A protein surface that mixes exposed leucines and methionines with charged side chains poses a chemical problem: a binder must cover the oily groups without leaving polar ones buried and unpaired. The target here, bacterial large ribosomal subunit protein uL10, presents such a surface.

Target sequence: MNRLQKEQQISYLKNVVDEAPSLVFIDFSGVNVEEVTKIRDEFRAANCEYKVIKNTLLSKVVKDTRAEVVDKLLFGPIAIAFSREEPSVAARIALKQAKDFKNFTIRGGYIEGKLLDEDGVQSLSKLPSKDELRSTLLATMLAVPQGMLRLMLAAPQRMLMVLDAKKRQMEE

Starting design, a helical minibinder of 66 residues: SKKERLKEYKKIFLRLHKKLKNEQYKKNAKKVFNALEKEYKKSPNPGVMEIYFDVFFEVLEELASQ

All structures and changes in binding described here are computed predictions, not laboratory measurements.

At the start, the binder's second helix lies against target Thr140, Met141 and Leu142, while its third helix runs from target Ile111 and Leu127 past Leu133 and Leu137 to Met141. Each candidate makes one change to the parent sequence, the best design so far. Residues numbered up to 66 belong to the binder, and all those with higher numbers to the target.

Candidate 1 carries Val59Met and is predicted to be a worse binder. Val59, in the third helix, rests against target Arg134 and Leu138. The variant cannot be placed reliably on the target, so the contacts of its methionine are unknown. A long, flexible side chain may suit this spot less well than a compact, branched one. Valine stays.

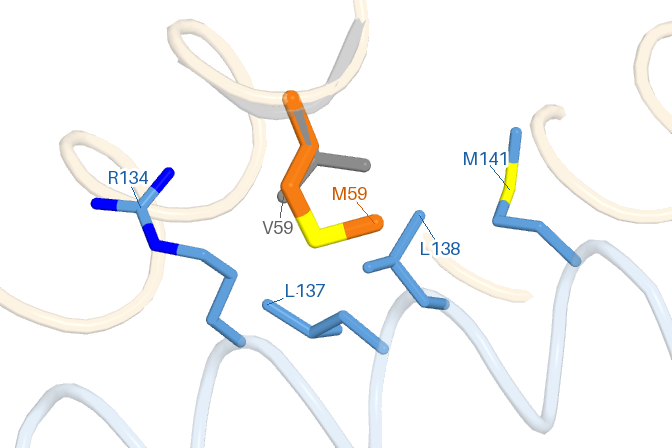
Val59Met on the parent's pose near target Arg134 and Leu138, with the old side chain gray, the new one orange and target residues blue, as in every close-up. The close-ups each come from a single predicted structure, whose polar contacts are dashed; the description keeps to bonds found in a majority of the models.

Ala29Pro, in candidate 2, is predicted to be unfavorable for binding. Ala29 meets target Met141 from within the second helix, and no dependable pose emerges once it is replaced. Proline lacks the backbone NH that a helix uses for hydrogen bonding, so distortion of the helix is a plausible cause. The change is dropped.

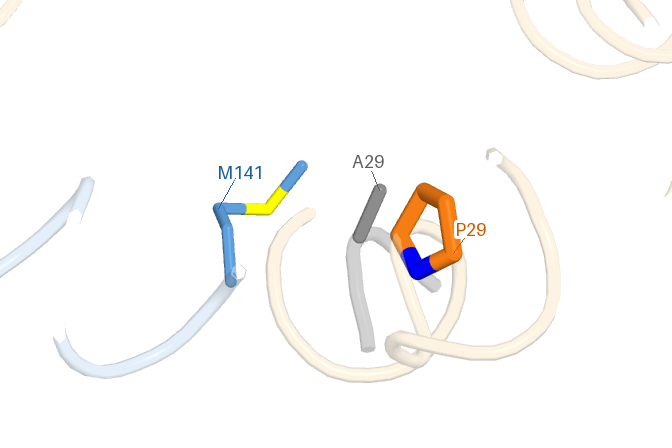
Ala29Pro on the parent's pose, beside target Met141.

With Asn28Ile present, as in candidate 3, the binder's hold is expected to loosen. Asn28, in the second helix, lies against target Met141 and hydrogen bonds to the backbone of Thr140 and Met141. The variant's placement is uncertain, but an isoleucine side chain cannot form hydrogen bonds, which may account for the result. Asparagine is kept.

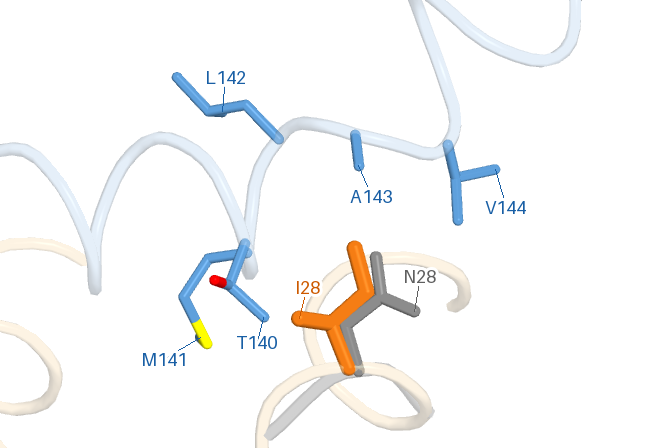
Asn28Ile on the parent's pose, alongside target Thr140 through Val144.

Candidate 4, Ile51Phe, is predicted to be a far better binder. Ile51, in the third helix, touches target Ile111 and Leu127, whereas the phenylalanine settles among Glu86, Pro87, Lys130 and Leu133. Proline, leucine and the hydrocarbon stems of the two charged residues probably make a good seat for a broad aromatic ring.

Contacts also change elsewhere. Binder Glu39 gains packing and a hydrogen bond with target Gln157, and the backbone of Pro44 bonds to Lys114, while Asn45 leaves Gly120 and Val48 leaves Ser123 and Leu124. The benefit may therefore extend beyond the ring itself. This candidate becomes the parent sequence.

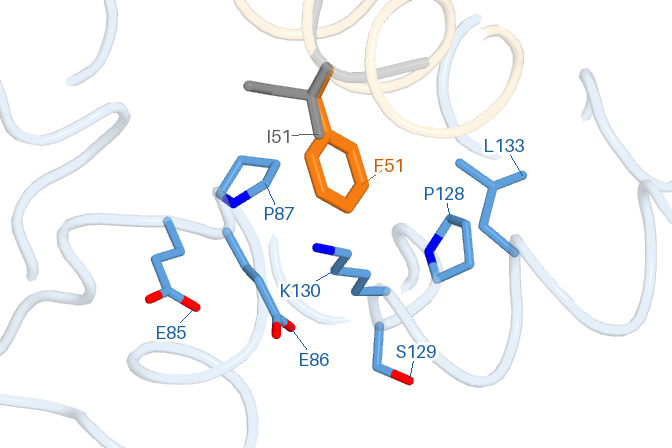
Ile51Phe with the earlier binder laid onto the new pose, among target Glu86, Pro87, Lys130 and Leu133.

Glu39Leu, in candidate 5, is modelled as neutral for binding. Glu39 reaches from the second helix to target Leu153 and Gln157, hydrogen bonding to the latter. Leucine gives up that bond and lies against Pro156 and Gln157. Elsewhere, the hydrogen bonds from Pro44 to target Lys114 and from Tyr52 to Met152 are lost, and Asn45 gains contact with Leu163. New packing may roughly offset the losses. The parent sequence keeps glutamate.

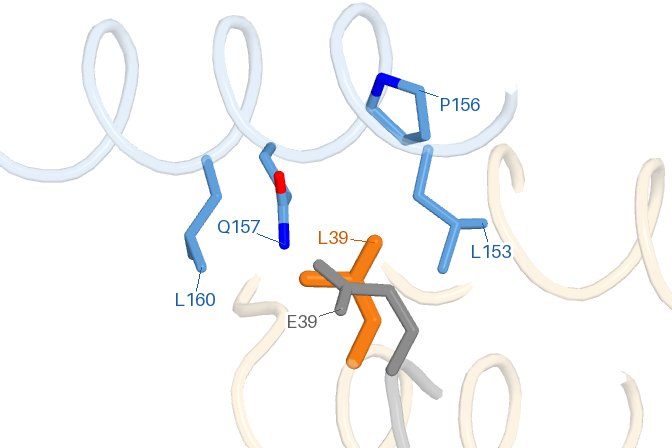
Glu39Leu beside target Leu153, Pro156, Gln157 and Leu160.

When Phe51Lys is present, in candidate 6, the predicted hold loosens greatly. The ring's contacts with target Glu86, Pro87, Lys130 and Leu133 disappear, and the binder shifts. Lysine lies instead against Ile111, Glu112 and Leu127, forming a salt bridge with Glu112, while Ala29 loses Met141 and Glu39 loses Gln157. An ion pair appears to be a poor substitute for the seated ring, and Phe51 is retained.

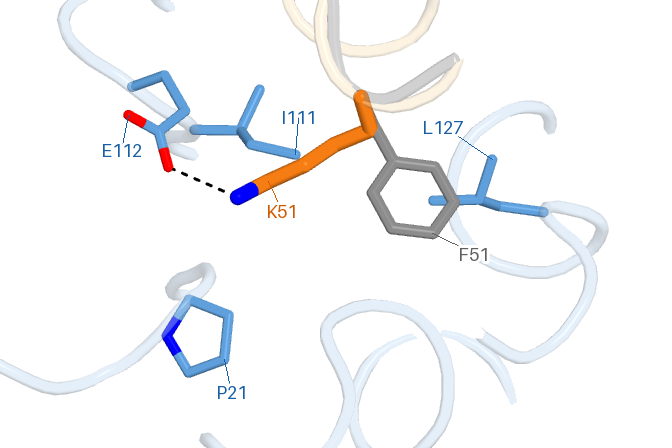
Phe51Lys with the earlier binder laid onto the new pose, near target Ile111, Glu112 and Leu127.

Candidate 7 introduces Val48Trp and is expected to be a worse binder. Val48, near the start of the third helix, touches target Leu127 and Pro156, and its backbone hydrogen bonds to Glu112. Tryptophan reaches Ile111, Leu124, Leu127 and Met159, but the backbone bonds from positions 44, 47 and 48 are lost, as is the contact of Phe51 with Glu86. The bulky indole probably pushes this segment out of its close fit. It is not adopted.

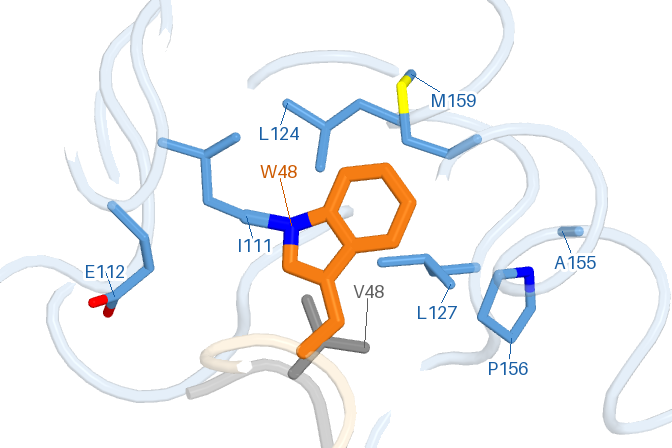
Val48Trp among target Ile111, Glu112, Leu124, Leu127, Pro156 and Met159.

Leu60Ala, in candidate 8, is computed to be unfavorable for binding. Leu60 leans on target Met141 from the third helix, and alanine scarcely reaches it. Binder Tyr25 and Ala29 also lose their contacts with Met141, which suggests that the leucine helps organize a nonpolar cluster around the methionine. Leucine remains.

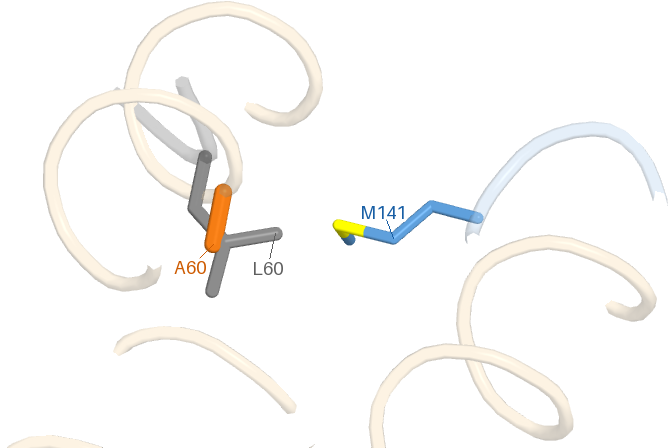
Leu60Ala next to target Met141.

With Leu63His in place, candidate 9 is predicted to hold the target more loosely. Leu63, near the end of the third helix, also contacts target Met141, whereas histidine contacts Leu138 instead. A more polar ring is probably a poorer cover for this oily patch, and the parent sequence is unchanged.

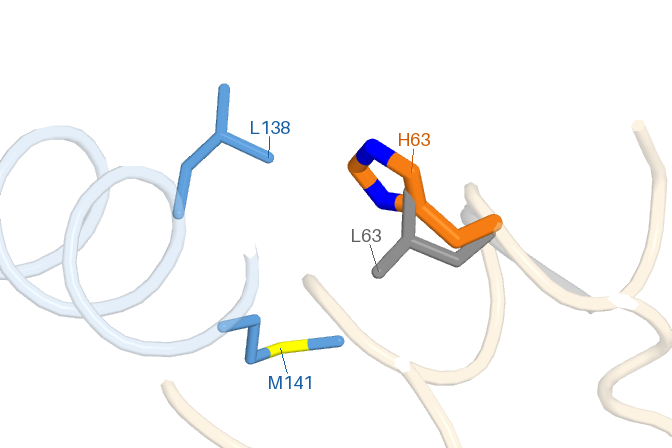
Leu63His beside target Leu138 and Met141.

Candidate 10, Pro44Ser, is a worse binder by prediction. Pro44, in the loop between the second and third helices, rests on target Leu160 and Leu163 and makes its backbone bond to Lys114. Serine exchanges these contacts for a hydrogen bond to Asp164, and Val48 loses contact with Pro156. The new bond apparently does not repay the loss of proline's nonpolar surface, and perhaps of its stiffness. Proline is kept.

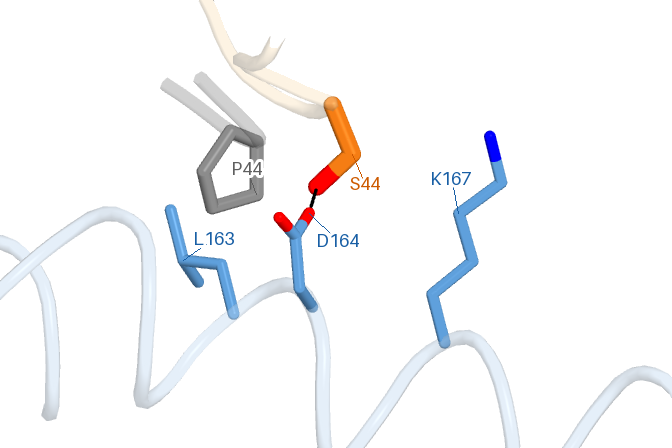
Pro44Ser with the earlier binder laid onto the new pose, near target Leu163, Asp164 and Lys167.

Val55Leu, in candidate 11, is predicted to be strongly unfavorable for binding. Val55 sits midway along the third helix against target Leu133, Arg134 and Leu137. Leucine keeps both target leucines but trades Arg134 for Lys130. Although some packing is gained nearby, the backbone bonds from Gly47 and Val48 to Glu112, and from Pro44 to Lys114, are lost. The extra bulk may alter how the whole helix lies. Valine is retained.

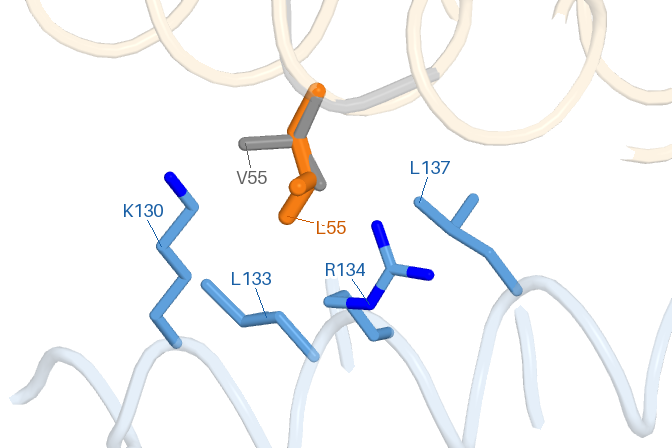
Val55Leu with the earlier binder laid onto the new pose, against target Lys130, Leu133, Arg134 and Leu137.

Given Asn28Asp, in candidate 12, the binder's grip is expected to weaken. In the current parent sequence, Asn28 hydrogen bonds to the backbone of target Met141 and lies against Met141 and Val144. Aspartate only grazes Thr140, Met141 and Ala143, and neighboring Val32 loses Thr140. Aspartate has nearly the shape of asparagine but, like isoleucine, lacks its side-chain hydrogen bond donor. Both results suggest a need for the amide, which stays.

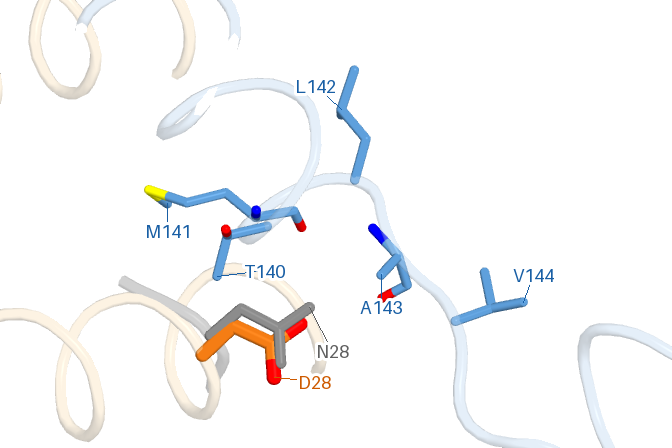
Asn28Asp alongside target Thr140, Met141, Ala143 and Val144.

Candidate 13 carries Asn45Arg, predicted to be a neutral change. The loop residue Asn45 only brushes target Ile111, Glu112, Lys114, Met159 and Leu163. Arginine brings a positive charge close to that of Lys114, and the backbone bonds of Pro44 and Val48 are lost, while binder Gln24 gains a hydrogen bond to the backbone of Leu142. The contacts do not clearly explain why this costs so little. The change is not carried forward.

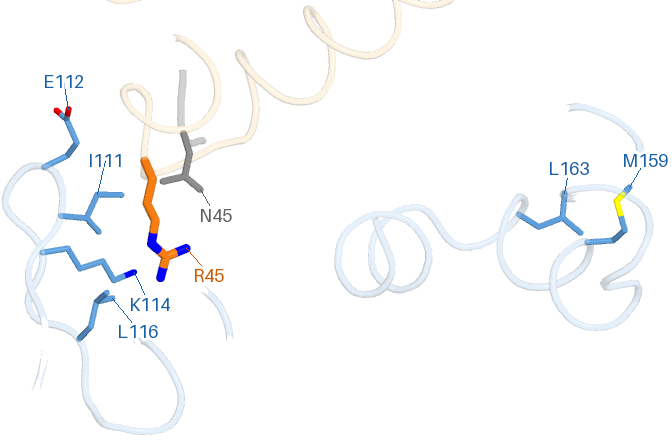
Asn45Arg near target Ile111, Glu112, Lys114, Met159 and Leu163.

Val55Asn, in candidate 14, is computed to be neutral for binding. Asparagine keeps valine's contacts with target Leu133 and Arg134, exchanges Leu137 for Lys130, and adds a hydrogen bond to Arg134. That bond may compensate for the lost nonpolar contact. Set beside the leucine result, this suggests that small size matters more here than hydrophobicity. The parent sequence keeps Val55.

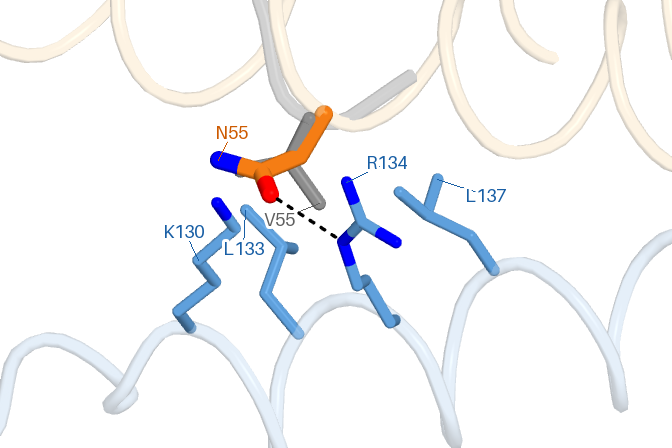
Val55Asn against target Lys130, Leu133, Arg134 and Leu137.

With Val48Tyr present, in candidate 15, the modelled hold loosens. Tyrosine contacts target Pro156, Met159 and Leu163 and hydrogen bonds to the backbone of Pro156. However, it gives up valine's contact with Leu127 and backbone bond to Glu112, and the backbone bonds of Pro44 and Gly47 also disappear. As with tryptophan, a large ring seems to make its own contacts at its neighbors' expense. Valine stays.

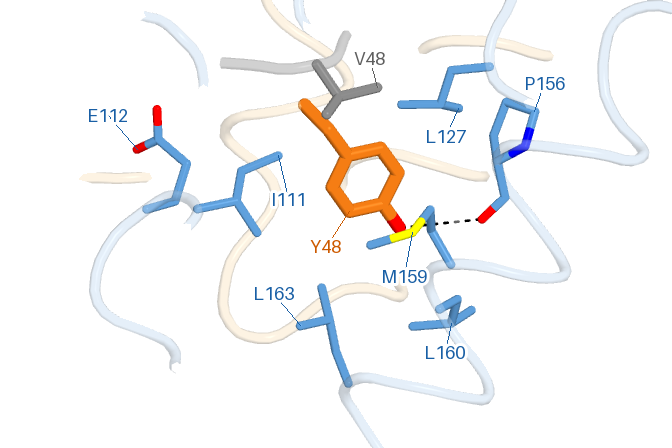
Val48Tyr among target Glu112, Leu127, Pro156, Met159 and Leu163.

Candidate 16, Asn45Leu, is predicted to be a better binder. Where asparagine only skims target Ile111, Glu112, Lys114, Met159 and Leu163, leucine packs against all of them. It probably fills a largely nonpolar hollow without the charge repulsion that arginine brings. The backbone bond from Pro44 to Lys114 is lost here too, so that bond appears dispensable and is unlikely to explain the earlier setbacks alone. This candidate becomes the parent sequence.

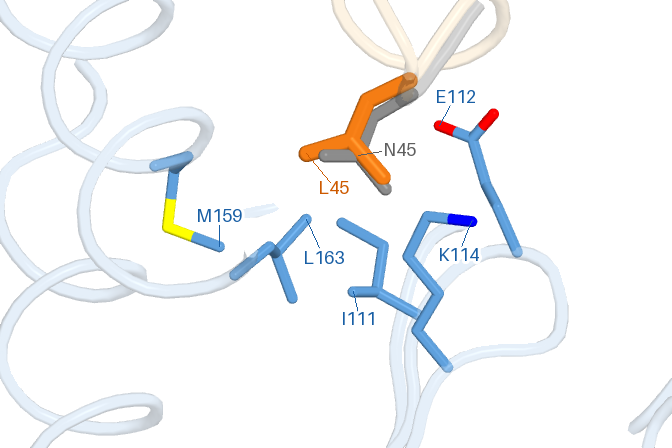
Asn45Leu among target Ile111, Glu112, Lys114, Met159 and Leu163.

Glu58Gly, in candidate 17, is expected to be neutral for binding. Glu58, in the third helix, forms a salt bridge with target Lys130, and glycine makes no consistent contact with the target. The ion pair may contribute little because water competes well for both charges. Glutamate is kept.

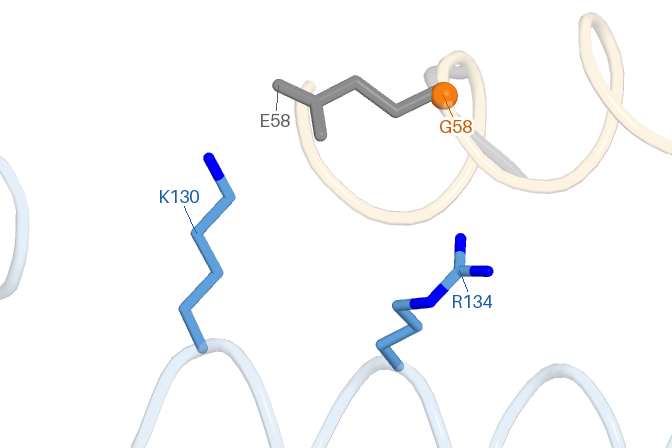
Glu58Gly near target Lys130 and Arg134.

The best design overall is candidate 16, which combines Ile51Phe and Asn45Leu. It is predicted to bind far better than the starting design, and its interface is modelled with confidence.

Its sequence: SKKERLKEYKKIFLRLHKKLKNEQYKKNAKKVFNALEKEYKKSPLPGVMEFYFDVFFEVLEELASQ

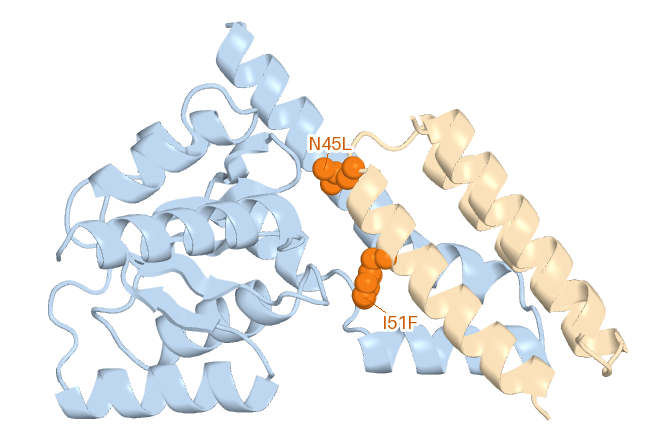
The whole final complex, with the target pale blue, the binder pale orange and the side chains changed by Ile51Phe and Asn45Leu as orange spheres.

Against this target, the predictions favor nonpolar side chains sized to each site. Position 51 gains most from phenylalanine, seated by target Pro87 and Leu133, and position 45 from leucine against Ile111, Met159 and Leu163, with proline preferred beside it at 44. Positions 48, 55 and 59 favor compact side chains: valine suits all three, and asparagine is tolerated at 55. Target Met141 is surrounded by binder Tyr25, Ala29, Phe56 and Leu63, apparently with support from Leu60, while position 28 favors asparagine for hydrogen bonding to the adjacent target backbone.

The predictions disfavor lysine at 51, large rings at 48, added bulk at 55 or 59, proline at 29, loss of the amide at 28, and a much smaller side chain at 60 or a more polar one at 63. The glutamates at 39 and 58 can each be replaced with little predicted effect, and a new salt bridge or hydrogen bond seldom makes up for disturbing a close nonpolar fit.